User: The target is major sperm protein from Strongyloidea, possibly a single domain: MALTPNKVTFQCTAEKKPVWSDVRVTNITKDRHSYKVKCTSADIFRVQPPLGFIKPGETGTIRMWFQNKEIPEGHRHYFAIYHIKCAEGKTVKEIWTKSVKPDGVKRIAAVFEKIPENEKK

The starting binder is a nanobody: EVQLVESGGGLVQPGGSLRLSCAASGRTSSNGPYGWFRQAPGKGRELVASIYVAVGITYYPDSVEGRFTISRDNAKRMVYLQMNSLRAEDTAVYYCAASTYESPRYKYDYWGQGTQVTVSS

Here is the predicted structure of the unmutated complex.
């Protein structure tokens, strides 16, 4: 599938406000792909969108959210982007069944940085 | 373009409750967060609640945590602020605000005209 970064960095403020960081995924193949994003903890992360399609040569943007209630100890958190070639005409639910075998997976490590509070309103 | 109209302000005794409403309209509803801000005389605006509707994340500063609740009725395009256990220091003009998905983090682009909340014996 794709060019993806190896890390996504969440810049966390002392106010513990939710933060996000965008991951760009480029489909460098000649085939249309569907993707599904999983994370190590749905309690602390959200993904927007968690499922989608990327046409040949297209770059998709996936927004990774960190709720920032507590910065995790250690460094075992990541997002996994599974992908599979697909033809047009099927929905993501039709493609991503429990029995599906993805063509591959890309892991993106979650990195947390403490920063001074950004612009206030 | 998003238009915001607040309602529900008024005079209430300490310990009382109020529910503020914010009607959101425009060509496209914002996919970014909605927030409630307040501004007391002679002070800057402060965020008291935000909701990131697309991912179901809420945020409250310590000063109102446990007393205020932000919520959204997607069908009615309404954002609410339930304020309980009100104190004199909650007296302020309360503003509804919205951010676009593309806006810089923590910047709210659209604002209502405000609704007065007065907590007095």
């Amino acid at each position: 599938m794709a060019l993806t970064p190896n890390k996504v960095t969440f810049q966390c403020t002392a106010e513990k406000k939710p933060v996000w960081s965008d991951v760009r995924v480029t489909n460098i193949t000649k085939d249309r792909h569907s993707y599904k994003v999983k994370c190590t903890s749905a309690d602390i992360f959200r993904v927007q969108p968690p499922l989608g399609f990327i046409k040949p040569g297209e770059t998709g943007t996936i927004r990774m959210w960190f709720q920032n209630k507590e910065i995790p100890e250690g460094h075992r958190h990541y997002f996994a982007i599974y992908h599979i070639k697909c033809a047009e005409g099927k929905t993501v639910k039709e493609i991503w069944t429990k029995s599906v075998k993805p063509d591959g997976v890309k892991r993106i490590a979650a990195v947390f940085e403490k920063i001074p509070e950004n612009e206030k309103k | 373009e998003v238009q915001l109209v607040e309602s529900g302000g008024g005079l209430v005794q300490p310990g009382g409750s109020l529910r503020l409403s914010c009607a959101a309209s425009g060509r496209t509803s914002s996919n970014g967060p909605y927030g409630w801000f307040r501004q007391a005389p002679g002070k800057g605006r402060e965020l008291v609640a935000s909701i990131y509707v697309a991912v179901g994340i809420t945020y409250y500063p310590d000063s109102v945590e446990g007393r205020f609740t932000i919520s959204r009725d997607n069908a009615k395009r309404m954002v609410y602020l339930q304020m309980n256990s009100l104190r004199a220091e909650d007296t302020a003009v309360y503003y509804c605000a919205a951010s676009t998905y593309e806006s810089p983090r923590y910047k709210y682009d659209y604002w209502g005209q405000g609704t007065q909340v007065t907590v007095s014996s």

Where do they meet?

Expert: Numbering each chain sequentially, binder CDR2 residues Tyr52, Val55, Ile57 and Tyr59 lie across target Glu15, Lys17, Pro18, Arg46, Gln48, Trp65 and Gln67. In CDR3, Tyr101 meets target Gln48 and Arg63, while Arg105 and Tyr106 hydrogen-bond to the target backbone at Trp20 and Pro18, respectively. Every structure and outcome here is computed, not measured.

User: Suppose p.Ala54Ile/p.Gly56Asp were introduced into the binder. What would happen?

Expert: Binding would likely improve greatly. Ala54 only grazes target Gln48, whereas the larger isoleucine packs against it. Asp56 brings a negative charge just within reach of target Arg46. Either could help, and this becomes the working design.

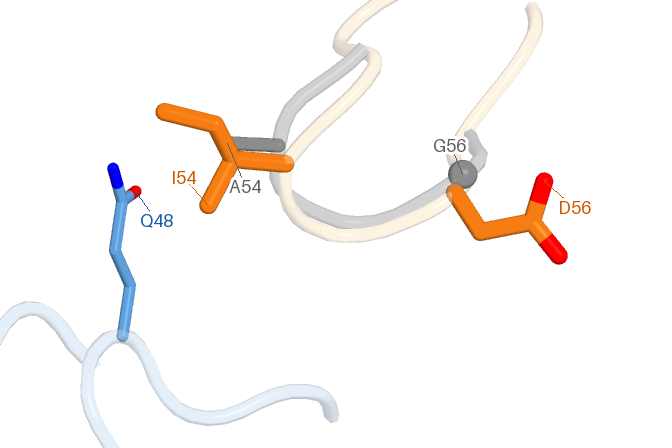
The p.Ala54Ile/p.Gly56Asp changes near target Gln48, with old side chains gray, new ones orange and target residues blue. Dashes in these pictures mark polar contacts in a single prediction; the text goes by what most predictions agree on, which may be fewer bonds.

User: What does p.Asn31Leu/p.Gly32Asp/p.Thr58Ile do?

Expert: It strengthens predicted binding, and all three changes stay. None of these positions in CDR1 and CDR2 steadily touches the target. Elsewhere, Tyr52 gains target Trp20, while Tyr101 loses target Arg63 and Arg105 loses target Val19. These shifts don't explain the gain.

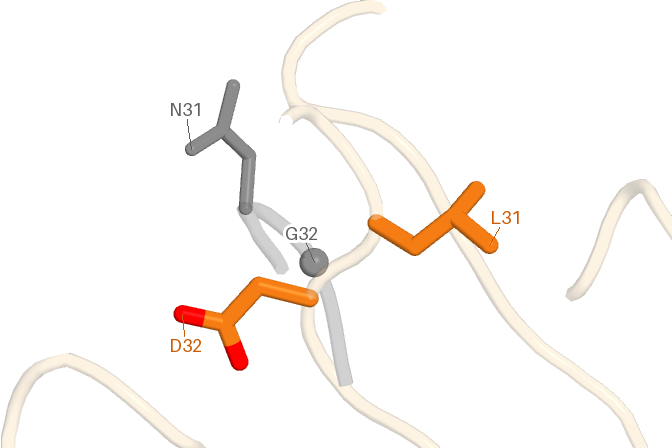
The p.Asn31Leu/p.Gly32Asp changes, with the old binder overlaid on the new pose.

User: How does p.Tyr52Val/p.Tyr59Met/p.Arg105Met affect recognition?

Expert: Predicted recognition suffers badly, with no reliable pose, so the working design stands. The step removes Tyr52's ring from target Pro18, Trp20 and Trp65, along with the side chains that hydrogen-bond to the target backbone at Glu15 and Trp20. Methionine is a poor substitute for such polar groups.

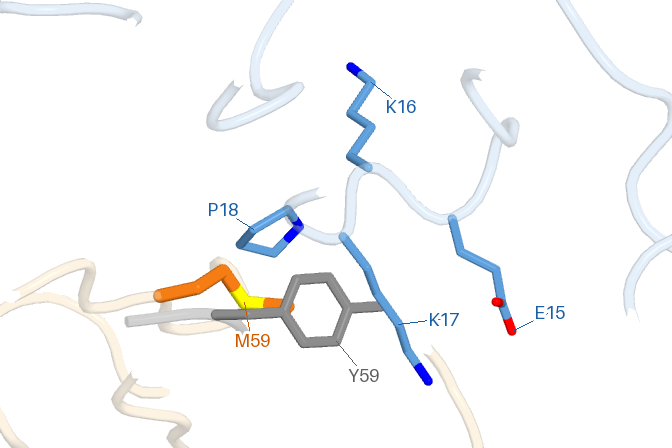
The p.Tyr59Met change beside target Glu15, Lys16, Lys17 and Pro18.

User: Suppose we introduce p.Tyr52Ile/p.Val55Phe/p.Ile57Val.

Expert: Binding would probably weaken sharply, so these are dropped. All three original residues pack on target Trp65, and the variant has no dependable pose. The replacements are all hydrophobic, suggesting that this patch also demands the right shape.

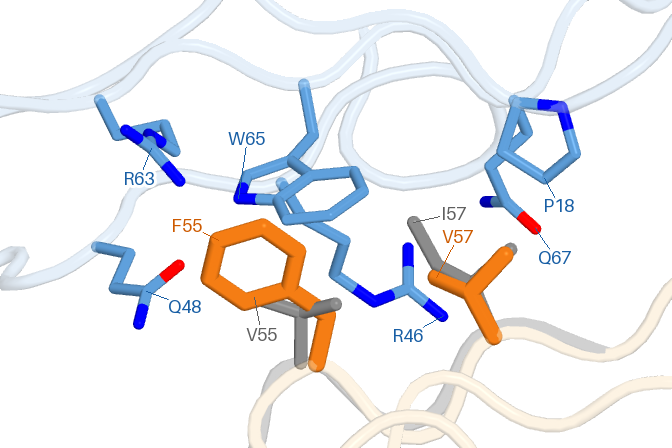
The p.Val55Phe/p.Ile57Val changes overlaid on the earlier pose, near target Pro18, Arg46 and Trp65.

User: What does p.Val55Ile/p.Asp56Gly/p.Arg105Tyr do?

Expert: It greatly weakens predicted binding and is discarded. The step enlarges Val55 against target Arg46, Gln48 and Trp65, removes Asp56's charge, and replaces the arginine bonded to target Trp20. With no trustworthy pose, the cause stays open.

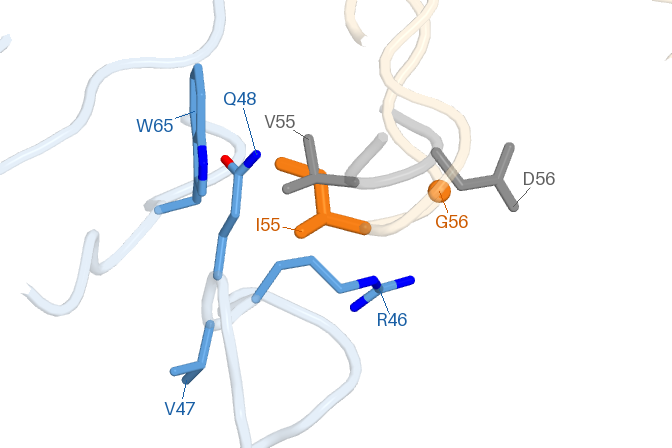
The p.Val55Ile/p.Asp56Gly changes near target Arg46, Gln48 and Trp65.

User: Help me understand the effect of p.Ser29Asp/p.Ser99Ala.

Expert: Predicted recognition improves, and both join the working design. Neither position, in CDR1 and CDR3 respectively, makes lasting target contact. However, Tyr101 now packs on target Gln48 and Arg63 and regains its backbone hydrogen bond to Arg63, while Tyr52 loses target Trp20. An indirect adjustment of CDR3 is plausible.

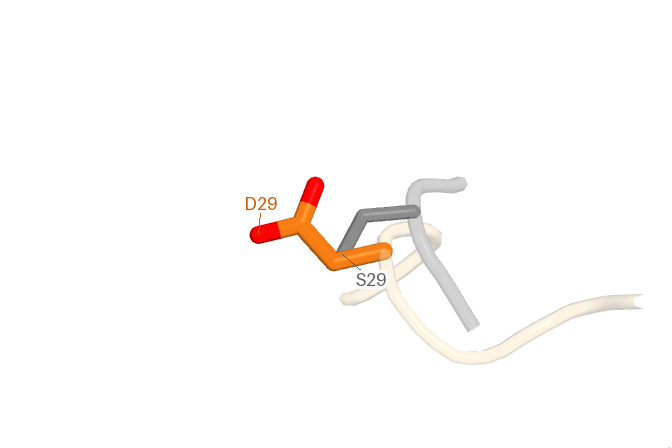
The p.Ser29Asp change, with no target residue close enough to draw.

User: What would happen with p.Tyr101Asp/p.Tyr106Leu?

Expert: Binding would probably fall steeply, so both tyrosines stay. Tyr101 rests on target Gln48 and Arg63; Tyr106 covers target Thr13, Lys17 and Pro18 and bonds to Pro18's backbone. No convincing pose remains, suggesting that a charge complementary to Arg63 cannot offset losing both rings.

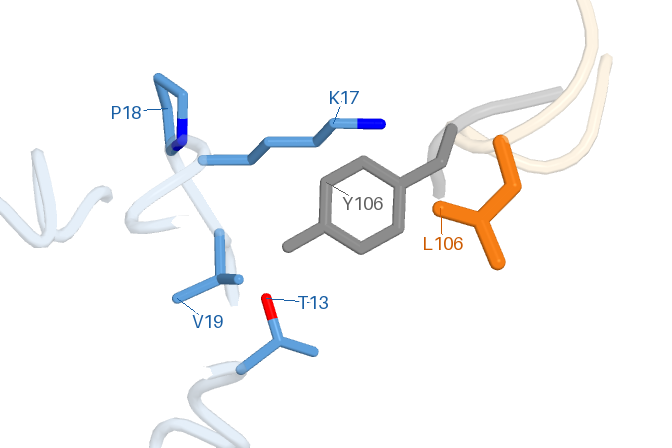
The p.Tyr106Leu change beside target Thr13, Lys17 and Pro18.

User: What does p.Asp56Tyr/p.Tyr59His do?

Expert: It weakens predicted binding considerably and is set aside. Tyr56 only brushes target Arg46, as aspartate does, but lacks the charge. The shorter His59 bonds to the target backbone at Lys16 instead of Glu15. Tyr101 also loses its packing on target Gln48 and its bond to Arg63.

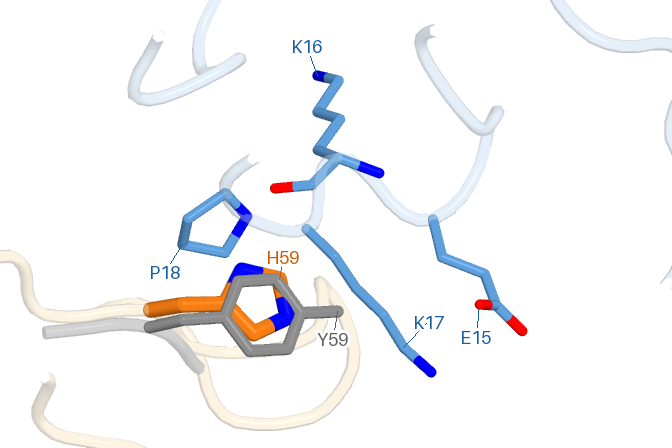
The p.Tyr59His change beside target Glu15, Lys16, Lys17 and Pro18.

User: How is recognition affected by p.Val55Glu/p.Ile57Trp/p.Tyr101Trp?

Expert: It is predicted to suffer severely, and the working design stands. Val55 and Ile57 fit against target Arg46 and Trp65, and Tyr101 against target Arg63. Added charge and bulk may disrupt that fit, though no credible pose emerges to show how.

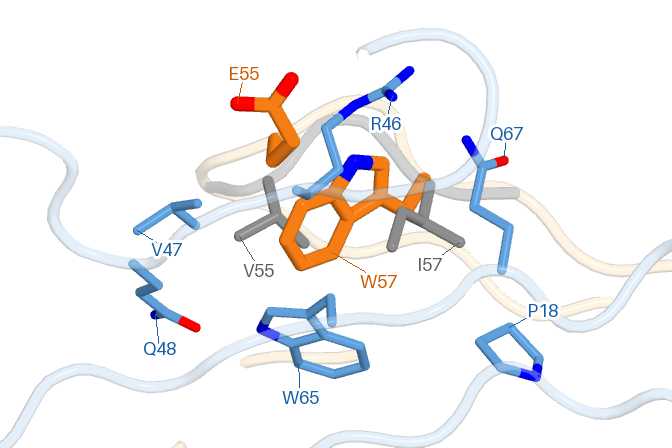
The p.Ile57Trp/p.Val55Glu changes overlaid on the earlier pose, near target Arg46, Gln48 and Trp65.

User: Suppose we make p.Ile54Thr/p.Ser103Glu.

Expert: Binding would probably weaken, so neither is kept. The smaller, more polar Thr54 still packs on target Gln48, and Glu103, like serine, merely skims target Trp20. The cost may be indirect: Tyr101 loses packing on target Arg63, and Tyr106 trades packing on target Pro18 for Trp20.

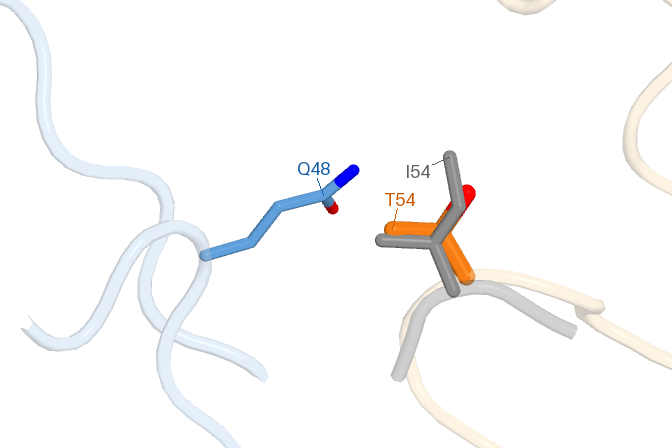
The p.Ile54Thr change beside target Gln48.

User: What does p.Ile54Leu/p.Tyr106Asn do?

Expert: It weakens predicted binding markedly and is dropped. Leucine branches differently from isoleucine and hardly reaches target Gln48. Asn106 only grazes target Lys17 and Lys120, giving up tyrosine's packing and its bond to target Pro18, probably because it is too short.

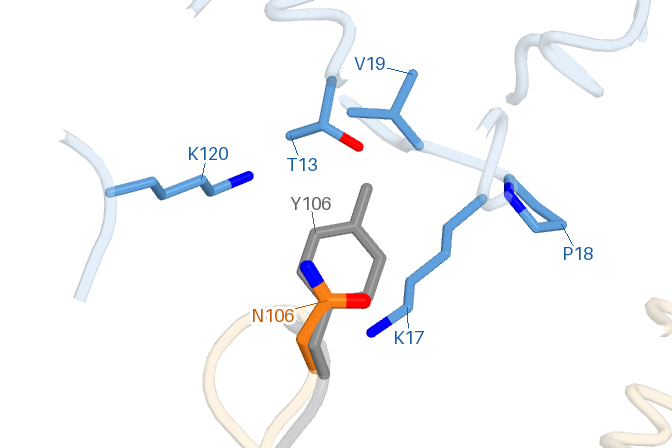
The p.Tyr106Asn change near target Thr13, Lys17, Pro18 and Lys120.

User: How does recognition respond to p.Tyr52Leu/p.Ile57Arg/p.Tyr59Pro?

Expert: Predicted recognition suffers heavily, without a reliable pose, so nothing carries forward. Leu52 removes a ring from target Trp65, Arg57 puts positive charge where isoleucine packs on target Arg46, and Pro59 cannot supply tyrosine's bond to target Glu15. Any could contribute.

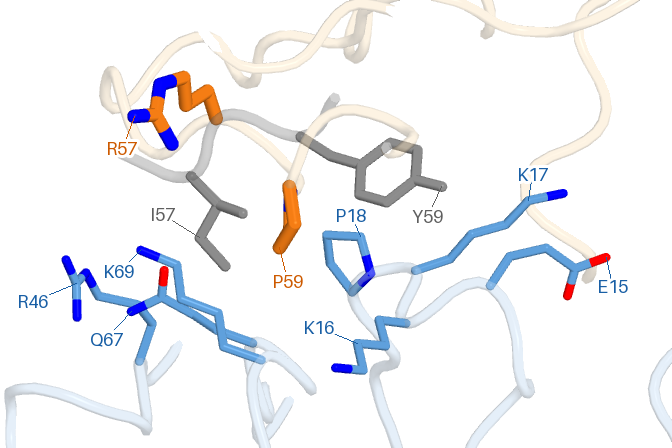
The p.Tyr59Pro/p.Ile57Arg changes overlaid on the earlier pose, near target Glu15, Pro18 and Arg46.

User: Suppose p.Val55Pro/p.Asp56Glu were introduced.

Expert: Binding would probably weaken greatly, so the working design holds. Pro55 keeps valine's packing but loses the backbone hydrogen bond to target Arg46, which Glu56 still barely reaches. Ile54 gains a backbone bond to target Gln48, but Ile57 loses target Gln67 and Tyr106 stops packing on target Pro18. Proline may distort the loop.

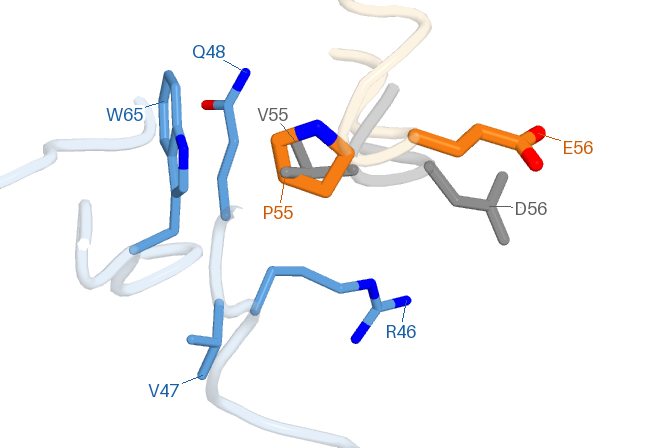
The p.Val55Pro/p.Asp56Glu changes near target Arg46, Gln48 and Trp65.

User: What does p.Tyr59Phe/p.Tyr101Met do?

Expert: It weakens predicted binding and is not kept. Phe59 preserves packing on target Lys16, Lys17 and Pro18 but, lacking a hydroxyl, loses the bond to Glu15. Met101 only brushes target Gln48 and Arg63. New packing by Tyr52 and Tyr106 on target Trp20 apparently cannot compensate.

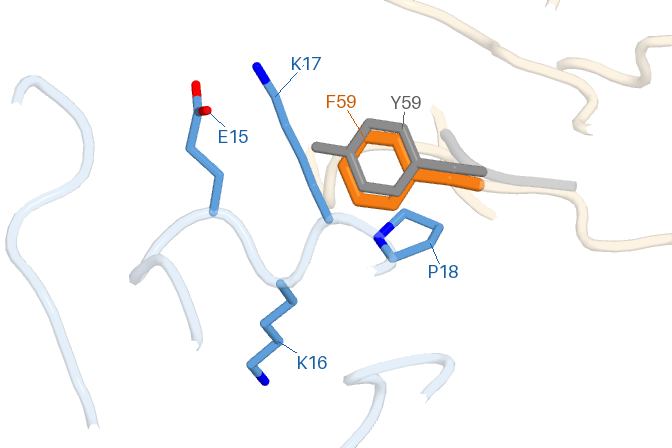
The p.Tyr59Phe change beside target Glu15, Lys16, Lys17 and Pro18.

User: Help me understand p.Tyr101Asn/p.Arg105Tyr.

Expert: Predicted recognition suffers greatly, so both are discarded. Neither new residue holds the target steadily: position 101 gives up target Gln48 and Arg63, and position 105 target Val19 and Trp20. Tyr106 also stops packing on target Pro18, so CDR3 appears to loosen broadly.

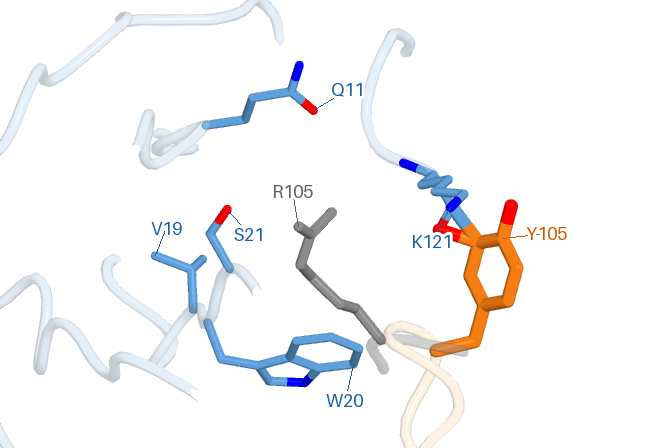
The p.Arg105Tyr change near target Val19, Trp20 and Ser21.

User: What would happen with p.Tyr52Trp/p.Tyr59Trp/p.Tyr101Phe?

Expert: Binding would probably weaken sharply, and the working design stays. Yet Trp52 adds target Pro18 to its Trp65 contact, Trp59 bonds to the target backbone at Glu15 and Lys16, and Phe101 keeps tyrosine's contacts. Trp59 no longer packs on target Lys16, nor Tyr106 on target Pro18, but this hardly explains so large a drop.

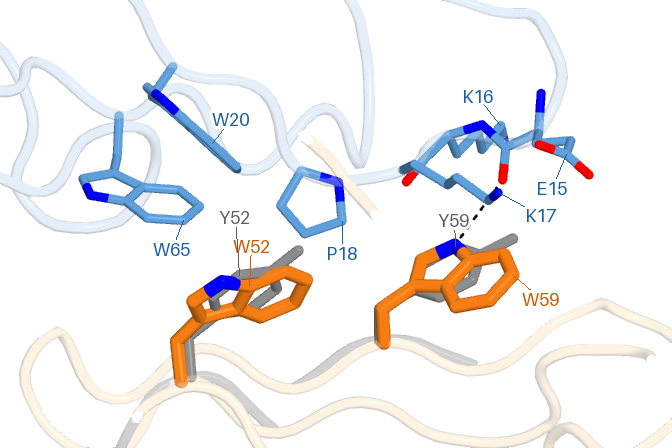
The p.Tyr59Trp/p.Tyr52Trp changes near target Glu15, Lys16, Pro18 and Trp65.

User: Which design comes out best, and what does this target want?

Expert: The best carries p.Ser29Asp/p.Asn31Leu/p.Gly32Asp/p.Ala54Ile/p.Gly56Asp/p.Thr58Ile/p.Ser99Ala. It has a confidently modelled interface and far better predicted binding than the start.

Its sequence is: EVQLVESGGGLVQPGGSLRLSCAASGRTDSLDPYGWFRQAPGKGRELVASIYVIVDIIYYPDSVEGRFTISRDNAKRMVYLQMNSLRAEDTAVYYCAAATYESPRYKYDYWGQGTQVTVSS

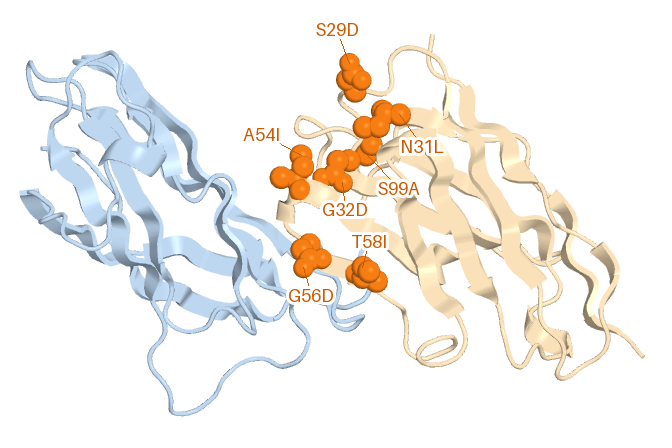
The final complex, with the target pale blue, the binder pale orange and side chains differing from the start as orange spheres.

In CDR2, the predictions favor Tyr52, Val55 and Ile57 around target Trp65, with Val55's backbone bonded to target Arg46. They also favor Ile54 against target Gln48, Asp56 near target Arg46, and Tyr59 reaching the target backbone at Glu15. In CDR3, they favor Tyr101 against target Gln48 and Arg63, with long, hydrogen-bonding Arg105 and Tyr106 reaching the target backbone at Trp20 and Pro18.

Changes always come in groups here, so individual preferences are inferences. The predicted gains come from the interface's edge and from positions outside it. They argue against shrinking the contact tyrosines or swapping them for other rings, replacing Arg105, and putting bulk, charge or proline into the binder's snug fit at positions 55 and 57.